The target is a Mut7-C RNAse domain-containing protein from Alkalilimnicola, and the sequence used here may be just one domain of it.

Target sequence: MAHGALRLWPHGVLVLSGRGRVDTGSPRRLLCDEMHLRLCRWLRAAGYDTAQPEPGAMDRDIMHQAQAEGRVLITADRGFLQRSGADEQVFFLGHGSLDEQARRLRGELGIDWLRAPFSRCMLCNHPLEQADEADKRICPPCDKLYWEGSHVRRMRVSLRCWAGSAVKAPLDH

Starting binder, a 66-residue helical minibinder: SKLEELKALLASEKEENRKLGEEEQAFLDKNGTDGELTPEFREFDKVGHAFTPIFAEIRAQIKALQ

Folding the sequences together gives this model.
Amino acid sequence: MAHGALRLWPHGVLVLSGRGRVDTGSPRRLLCDEMHLRLCRWLRAAGYDTAQPEPGAMDRDIMHQAQAEGRVLITADRGFLQRSGADEQVFFLGHGSLDEQARRLRGELGIDWLRAPFSRCMLCNHPLEQADEADKRICPPCDKLYWEGSHVRRMRVSLRCWAGSAVKAPLDH
Amino acid sequence: SKLEELKALLASEKEENRKLGEEEQAFLDKNGTDGELTPEFREFDKVGHAFTPIFAEIRAQIKALQ
């Protein structure tokens, strides 16, 4: 049972060293379909380059974007599993709670939820830069500002939880 | 001058966007993670997306005059 999931993702990983785990050396670039808009924001919050298709894009165009840009497509649409190249390009992620989806991405896709927290714009995917204000960061294309409010602090707690710490039932209450 | 008008327009649009961003963060600070599921947050997100092409267009016109 777990073999199918491992084949979908560890399949593309080369054995590079004796460090005990095979990796590709570069963080995965991602593409979320419209069913995963919230997850896309959180992947960007963790520092992953995560794109979205154009609104209304056809499945073949979404698949083409993933292939052309070297992105793993995260989708709840099983139709993508039938397309040529899906074994290397498509990660099926069904409906579920954000917590469940985040834990699957870590376990099956190797997502490190503490890779580079708050280094990317959650709105437009562009890397953040130092703002004029010392306590803020800014997205150059969209001018969106980010700073440590209570919501950002709560997000950091979730990212740490998903990164594999054995925290007490973090999403129960 | 046209260049000065465009620079003033860009500054004005950036200030409006920054005020919106402060309102968005205040909304999320008050409403927590569940705030991301609300129509109010979707509206913040939609308007934020609308500013990017506006900035790109104004910046492109400024560059063409320099």

The site spans the target's helical residues R38, R41, W42, S150, H151 and R154, the strand residues D143, K144 and L145, and loops carrying L123, P140, P141, C142 and W147. All structures and binding outcomes here are computed, not measured. Each variant is built on the running best and compared with it, and swaps always refer to the binder.

## Variant 1: L28S/F41L

L28, in the binder's first helix, lies against the target's H151 and makes a backbone hydrogen bond to R154. F41, in the third helix, rests on the target's R41. With L28S/F41L, predicted binding goes sharply down.

No reliable placement emerges, so there are no new contacts to inspect. Both swaps shrink a hydrophobic side chain, and either could cost useful packing.

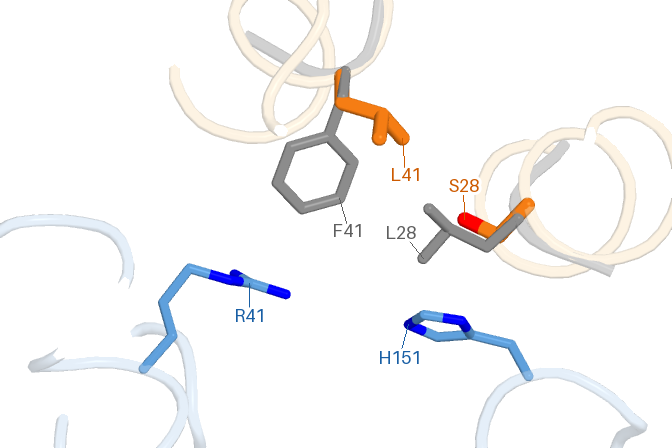
L28S/F41L overlaid on the earlier pose near target R41 and H151, with old side chains gray, new ones orange and target residues blue. Each close-up shows one of several predicted models, with close polar atoms joined by dashes; a bond that most other predictions lack is treated as absent in the text.

## Variant 2: K14Y/L28N

K14, in the first helix, leans on the target's D143 and forms a salt bridge with it, while L28 covers H151. After K14Y/L28N, the complex is predicted to form much less readily.

The binding mode is uncertain. Tyrosine gives up the charge pairing and asparagine puts a polar group against the histidine ring, so both are suspects.

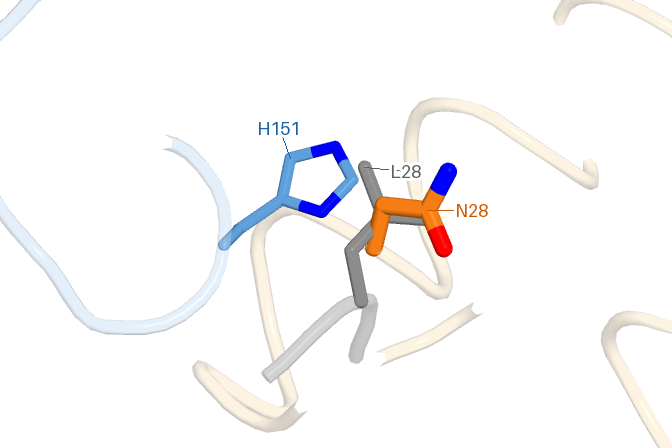
L28N beside target H151.

## Variant 3: E13K/H49R

E13, in the first helix, has no lasting contact with the target. H49, in the third, touches the target's L123. In the E13K/H49R variant, modelled binding is stronger than in the running best, and both swaps carry forward.

K13 stays clear of the target, R49 keeps the L123 contact, and binder D45 loses its salt bridge to R41. These contacts don't explain the gain, though arginine's long stem is a reasonable partner for leucine.

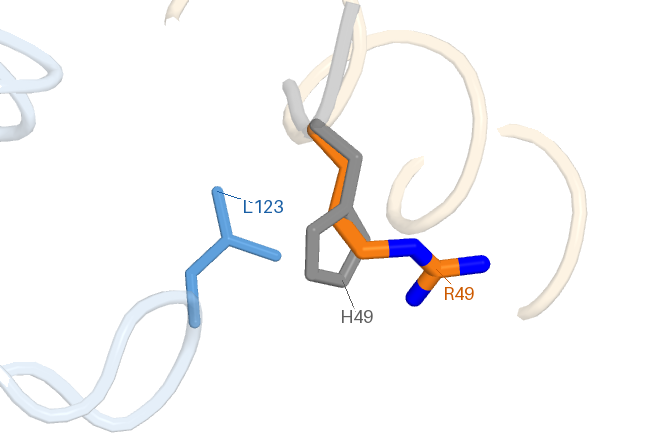
H49R beside target L123.

## Variant 4: E24D/L28S

E24, in the first helix, makes a salt bridge with the target's K144, one turn from where L28 meets H151. As a result of E24D/L28S, much of the predicted affinity is lost.

The model cannot settle on a complex. Aspartate keeps the charge but may be too short to reach K144, and serine again removes most of the leucine's surface.

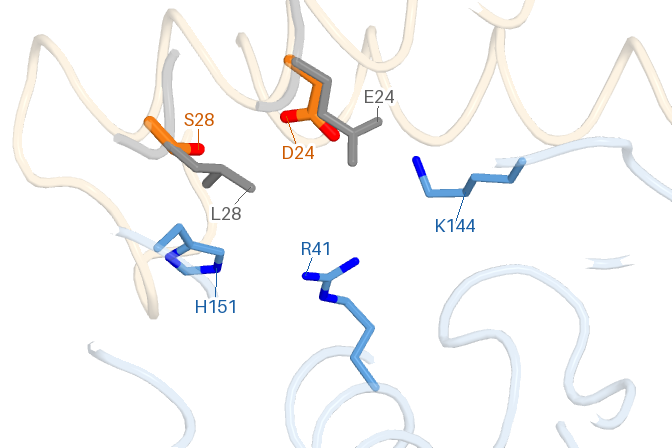
E24D/L28S overlaid on the earlier pose near target R41, K144 and H151.

## Variant 5: L28F/L37H

Here the leucine against H151 changes along with binder L37, which sits in the second helix against the target's R38. The binder with L28F/L37H is a far weaker predicted hit than the running best.

It has no dependable docked position. Phenylalanine is hydrophobic but may be the wrong shape, while histidine may suit the stem of R38 less well than leucine does.

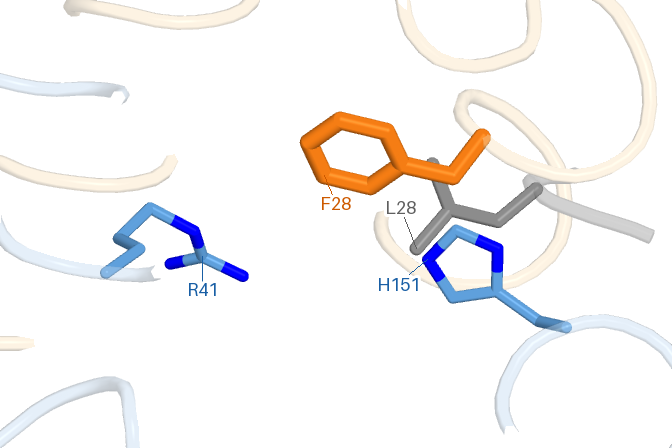
L28F near target R41 and H151.

## Variant 6: K14L/T33F

In the running best, K14 rests on the target's D143. T33, in the second helix, touches W42 and hydrogen-bonds to R38 through its backbone. Of the two designs, the better predicted binder is the running best, by a wide margin.

The variant's placement is unresolved. A phenyl ring may crowd the space threonine occupies, and leucine offers no charge to complement D143.

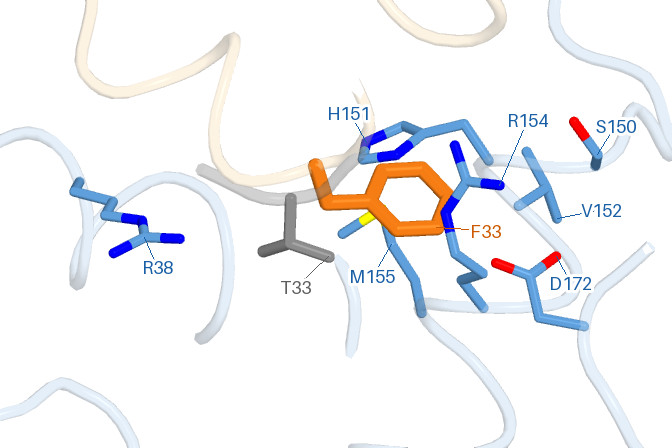
T33F overlaid on the earlier pose among target residues including R38, H151, R154 and M155.

## Variant 7: E36M/D45Q

E36, in the second helix, forms salt bridges with the target's R38 and R41 and a hydrogen bond with W42. D45, in the third, only grazes R41 and L123. With E36M/D45Q, computed binding heads steeply downward.

No trustworthy complex results. E36M is the likelier cause, since methionine cannot replace a carboxylate held between two arginines, but it isn't tested alone.

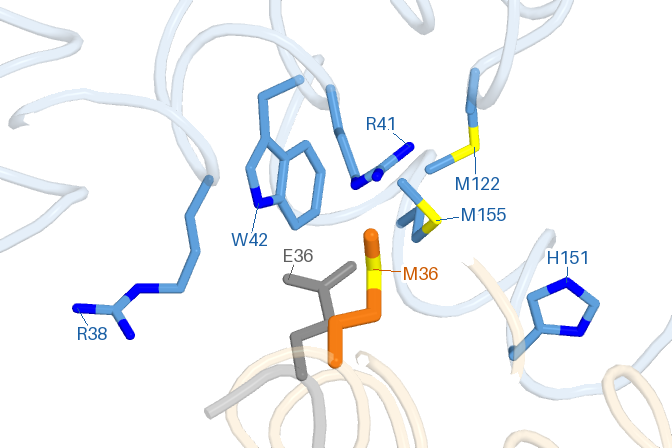
E36M among target residues including R38, R41, W42 and H151.

## Variant 8: E22K/E24I

Both positions are in the first helix, where E22 brushes the target's W147 and E24 pairs with K144. Upon E22K/E24I, the modelled complex forms far less readily.

The binder finds no clear position. Isoleucine cannot make the salt bridge, and together the swaps make this helix more positive, which probably suits the region around K144 poorly.

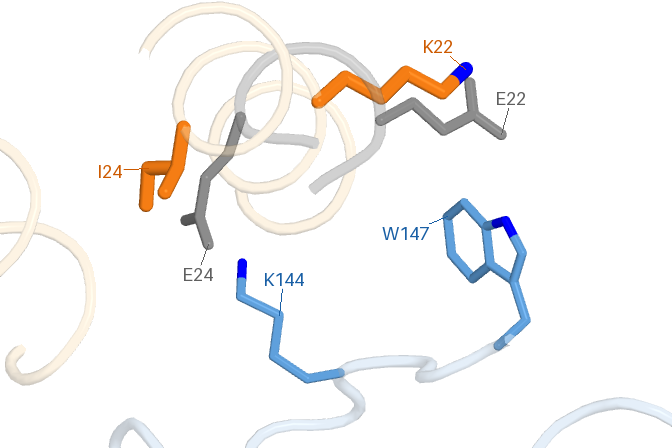
E22K/E24I near target K144 and W147.

## Variant 9: E24D/E36H

This changes two glutamates, E24 facing the target's K144 and E36 facing R38, R41 and W42. In the E24D/E36H variant, the predicted association is much weaker than in the running best.

The pose is again in doubt. Shortening one acid and replacing the other with a mostly neutral ring could weaken both charged anchors at once.

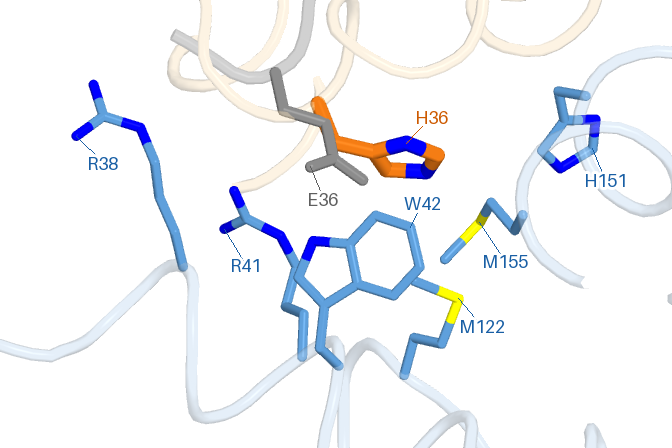
E36H among target residues including R38, R41, W42 and H151.

## Variant 10: L28A/E36P/R59S

L28 covers the target's H151, and E36 engages R38, R41 and W42. R59, in the third helix, hydrogen-bonds to the backbone of P140 and P141. These swaps cost a great deal of predicted affinity.

There is no credible pose to examine. All three remove contacting groups, and proline may also distort the second helix, so the blame can't be divided.

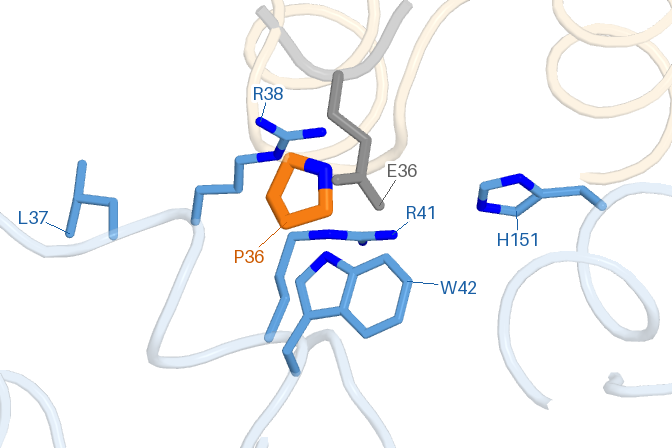
E36P overlaid on the earlier pose near target L37, R38, R41, W42 and H151.

## Variant 11: E24M/F55I

E24 supplies the salt bridge to the target's K144, and F55, in the third helix, lies across C142 and D143. The E24M/F55I binder comes out as a much weaker hit than the running best in the prediction.

Its docking is uncertain. Methionine has glutamate's reach without its charge, and branched isoleucine probably covers the target less well than a flat ring.

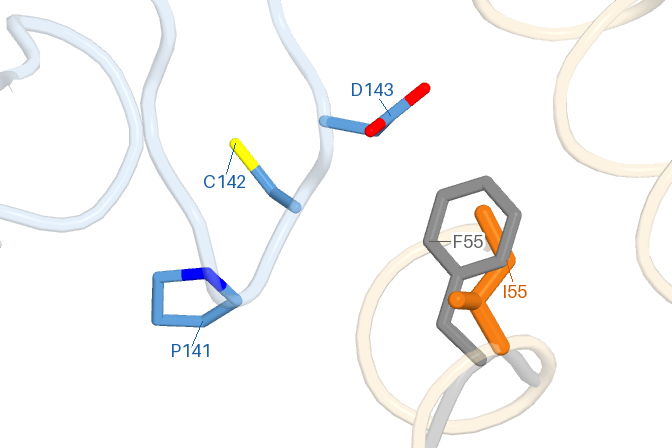
F55I overlaid on the earlier pose near target P141, C142 and D143.

## Variant 12: G21Q/Q25E

G21, in the first helix, makes no consistent target contact. One turn along, Q25 rests on the target's W147. Between the running best and G21Q/Q25E, the better predicted binder is the variant, which becomes the new running best.

Q21 hydrogen-bonds to the backbone of L145 and E25 keeps the W147 contact, although binder D29 loses its hydrogen bond to the H151 backbone. Glutamine plausibly helps by reaching across a gap and by favoring a helix more than glycine does, but Q25E may contribute too.

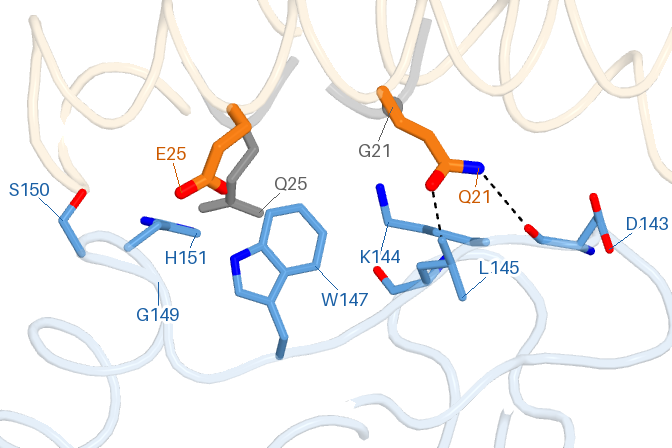
G21Q/Q25E near target residues including D143, K144, L145 and W147.

## Variant 13: L37M/F55W/R59S

Binder L37 sits against the target's R38, F55 covers C142 and D143, and R59 bonds to the backbone of P140 and P141. With these swaps, the direction of predicted binding is strongly downward.

M37 still meets R38. W55 touches D143 and hydrogen-bonds to the P141 backbone but no longer covers C142, and S59 loses hold of the target. Binder N17 and R49 gain hydrogen bonds to the backbone of D143 and L123, which apparently don't compensate. Serine's short reach is a plausible part of the loss.

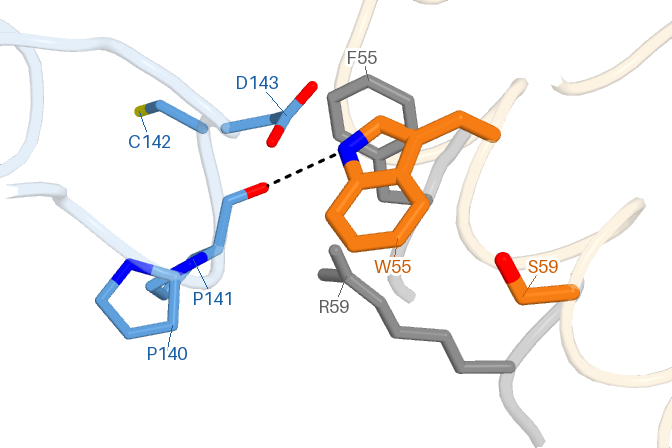
F55W/R59S beside target P140, P141, C142 and D143.

## Variant 14: D34A/F55M

D34, in the second helix, forms a salt bridge with the target's R38, and F55 spans C142 and D143. After D34A/F55M, the complex is expected to form less readily.

A34 hardly reaches R38. M55 keeps only the C142 contact, which binder T52 now shares. The missing charge pair or the reduced cover over D143 could account for the drop.

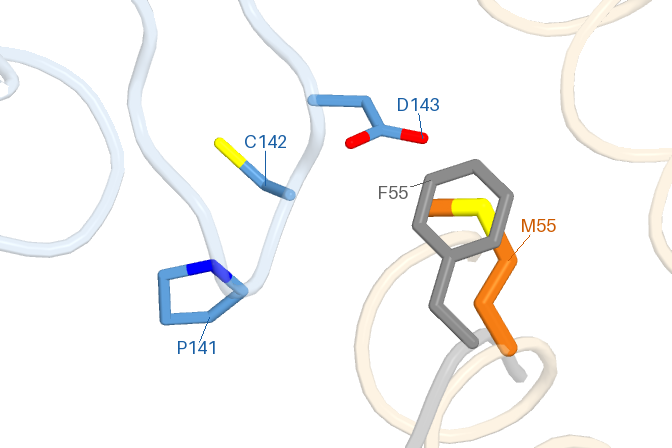
F55M near target P141, C142 and D143.

## Variant 15: K14N/F55Y

K14 and F55 both touch the target's D143, and F55 also meets C142. In the K14N/F55Y variant, computed binding is weaker than in the running best.

N14 only skims D143, Y55 keeps both of phenylalanine's contacts, and binder T33 loses contact with H151. That points tentatively to the shorter, uncharged residue at 14, although tyrosine's hydroxyl could carry its own cost.

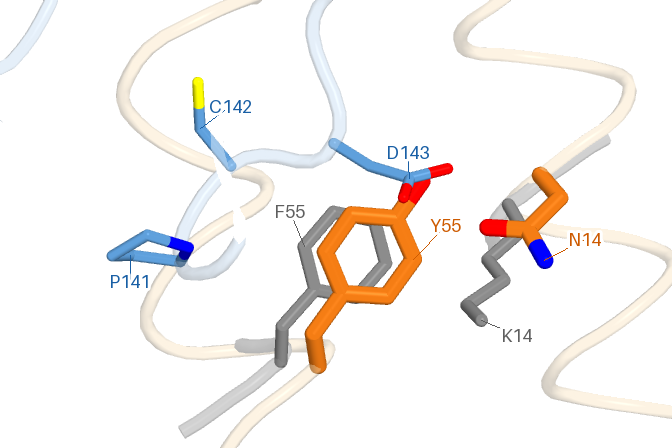
K14N/F55Y near target P141, C142 and D143.

## Variant 16: D29E/L37F

D29, in the first helix, hydrogen-bonds to the target's S150 and holds R154 through both a salt bridge and a backbone hydrogen bond. Binder L37 rests on R38. As a result of D29E/L37F, predicted affinity falls a long way.

E29 keeps only the S150 bond. F37 still touches R38, but binder T33 loses its R38 and H151 contacts, and D34 loses its salt bridge. The larger side chains may be nudging the second helix out of place.

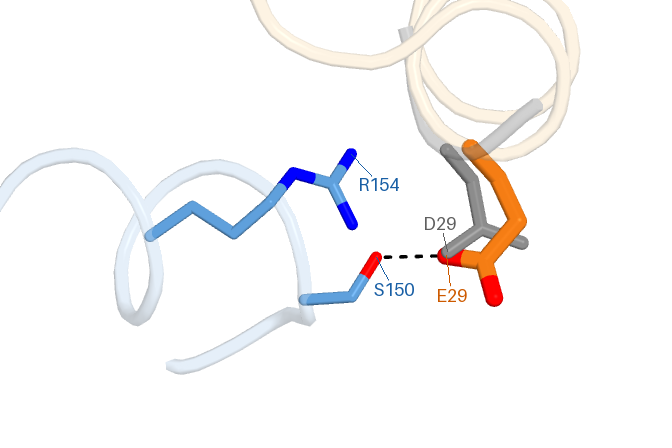
D29E beside target S150 and R154.

## Variant 17: R18I/D29F/E36G

R18, in the first helix, makes a salt bridge with the target's D143, bonds to its backbone and lies against L145. D29 holds S150 and R154, and E36 engages R38, R41 and W42. This binder is predicted to be a far weaker hit than the running best.

The pose shifts. I18 is out of contact, G36 merely grazes the target, and F29 settles against W42, R154 and M155. Binder E24 trades K144 for R41, E25 leaves W147, and L28 loses its bond to R154. Removing so many polar anchors probably lets the binder slide.

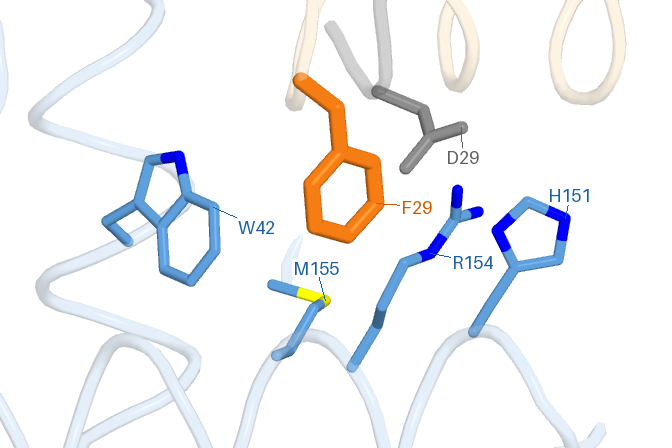
D29F near target W42, H151, R154 and M155, with the old binder overlaid on the new pose.

## Variant 18: Q21I/R59V

Both old residues hydrogen-bond to the target's backbone, Q21 at L145 and R59 at P140 and P141. Of the running best and Q21I/R59V, the prediction overwhelmingly favors the running best.

The variant has no convincing placement. Neither branched hydrocarbon side chain can form hydrogen bonds, which likely leaves those backbone groups without partners.

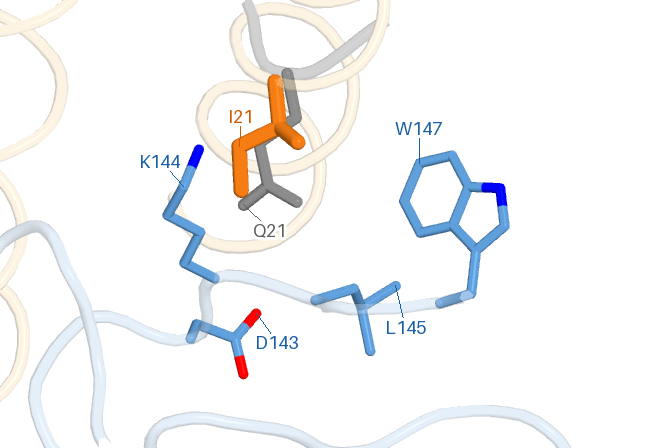
Q21I overlaid on the earlier pose near target D143, K144, L145 and W147.

## Variant 19: E23A/D29Q/D45L

E23, in the first helix, has no regular target contact. D29 engages the target's S150 and R154, and D45 makes only glancing contact with R41 and L123. With E23A/D29Q/D45L, predicted binding goes up, and all three swaps are kept.

A23 stays off the interface, and Q29 retains only the backbone hydrogen bond to R154. L45 now nestles against R41 and L123. That hydrophobic packing is the most visible explanation, though no variant isolates it. The gain also suggests that the salt bridge at 29 is dispensable in this setting.

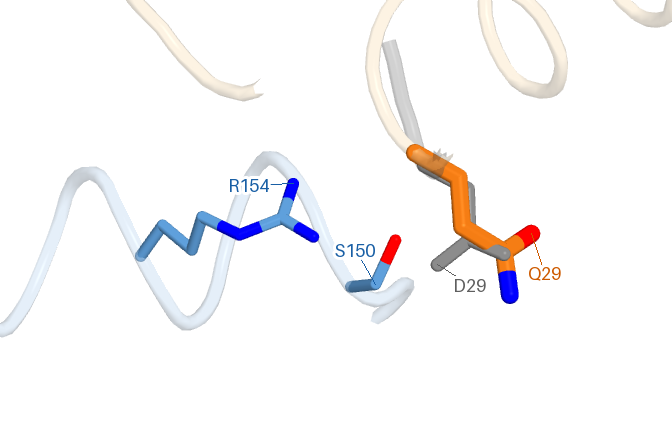
D29Q beside target S150 and R154.

## What this target wants

The best design overall is variant 19, which combines E13K/G21Q/E23A/Q25E/D29Q/D45L/H49R. It is predicted to bind far better than the start, with a confidently modelled interface.

Final sequence: SKLEELKALLASKKEENRKLQEAEEAFLQKNGTDGELTPEFREFLKVGRAFTPIFAEIRAQIKALQ

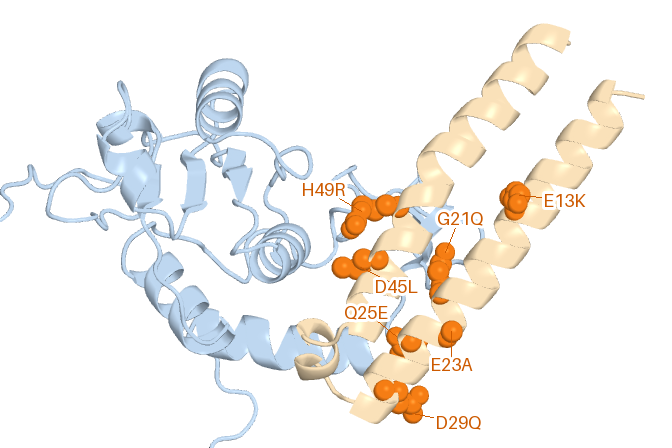
The final complex, with the target pale blue, the binder pale orange and side chains that differ from the start as orange spheres.

Every variant combines swaps, so single-position preferences are inferences. The predictions favor acids facing the target's basic residues: binder E24 for K144, D34 for R38, and E36 for R38 and R41. Around the target's D143, they favor the long, positive K14 and R18. Exposed target backbone from P140 to L145 suits hydrogen-bonding side chains with enough reach, supplied by binder N17, R18, Q21 and R59.

For packing, they favor binder L28 on H151, L37 on R38, F41 on R41, L45 between R41 and L123, and F55 over C142 and D143. The small T33 fits against the target's W42 and H151, while the stems of binder E25 and R49 meet W147 and L123.

Avoid shortening or neutralizing the glutamates at 24 and 36, removing the arginines at 18 and 59, adding bulk at 33 or 37, or replacing L28 or F55, since every variant doing so is predicted to bind worse. The predictions favor keeping those anchors and building up underused positions at the interface, such as 21 and 45.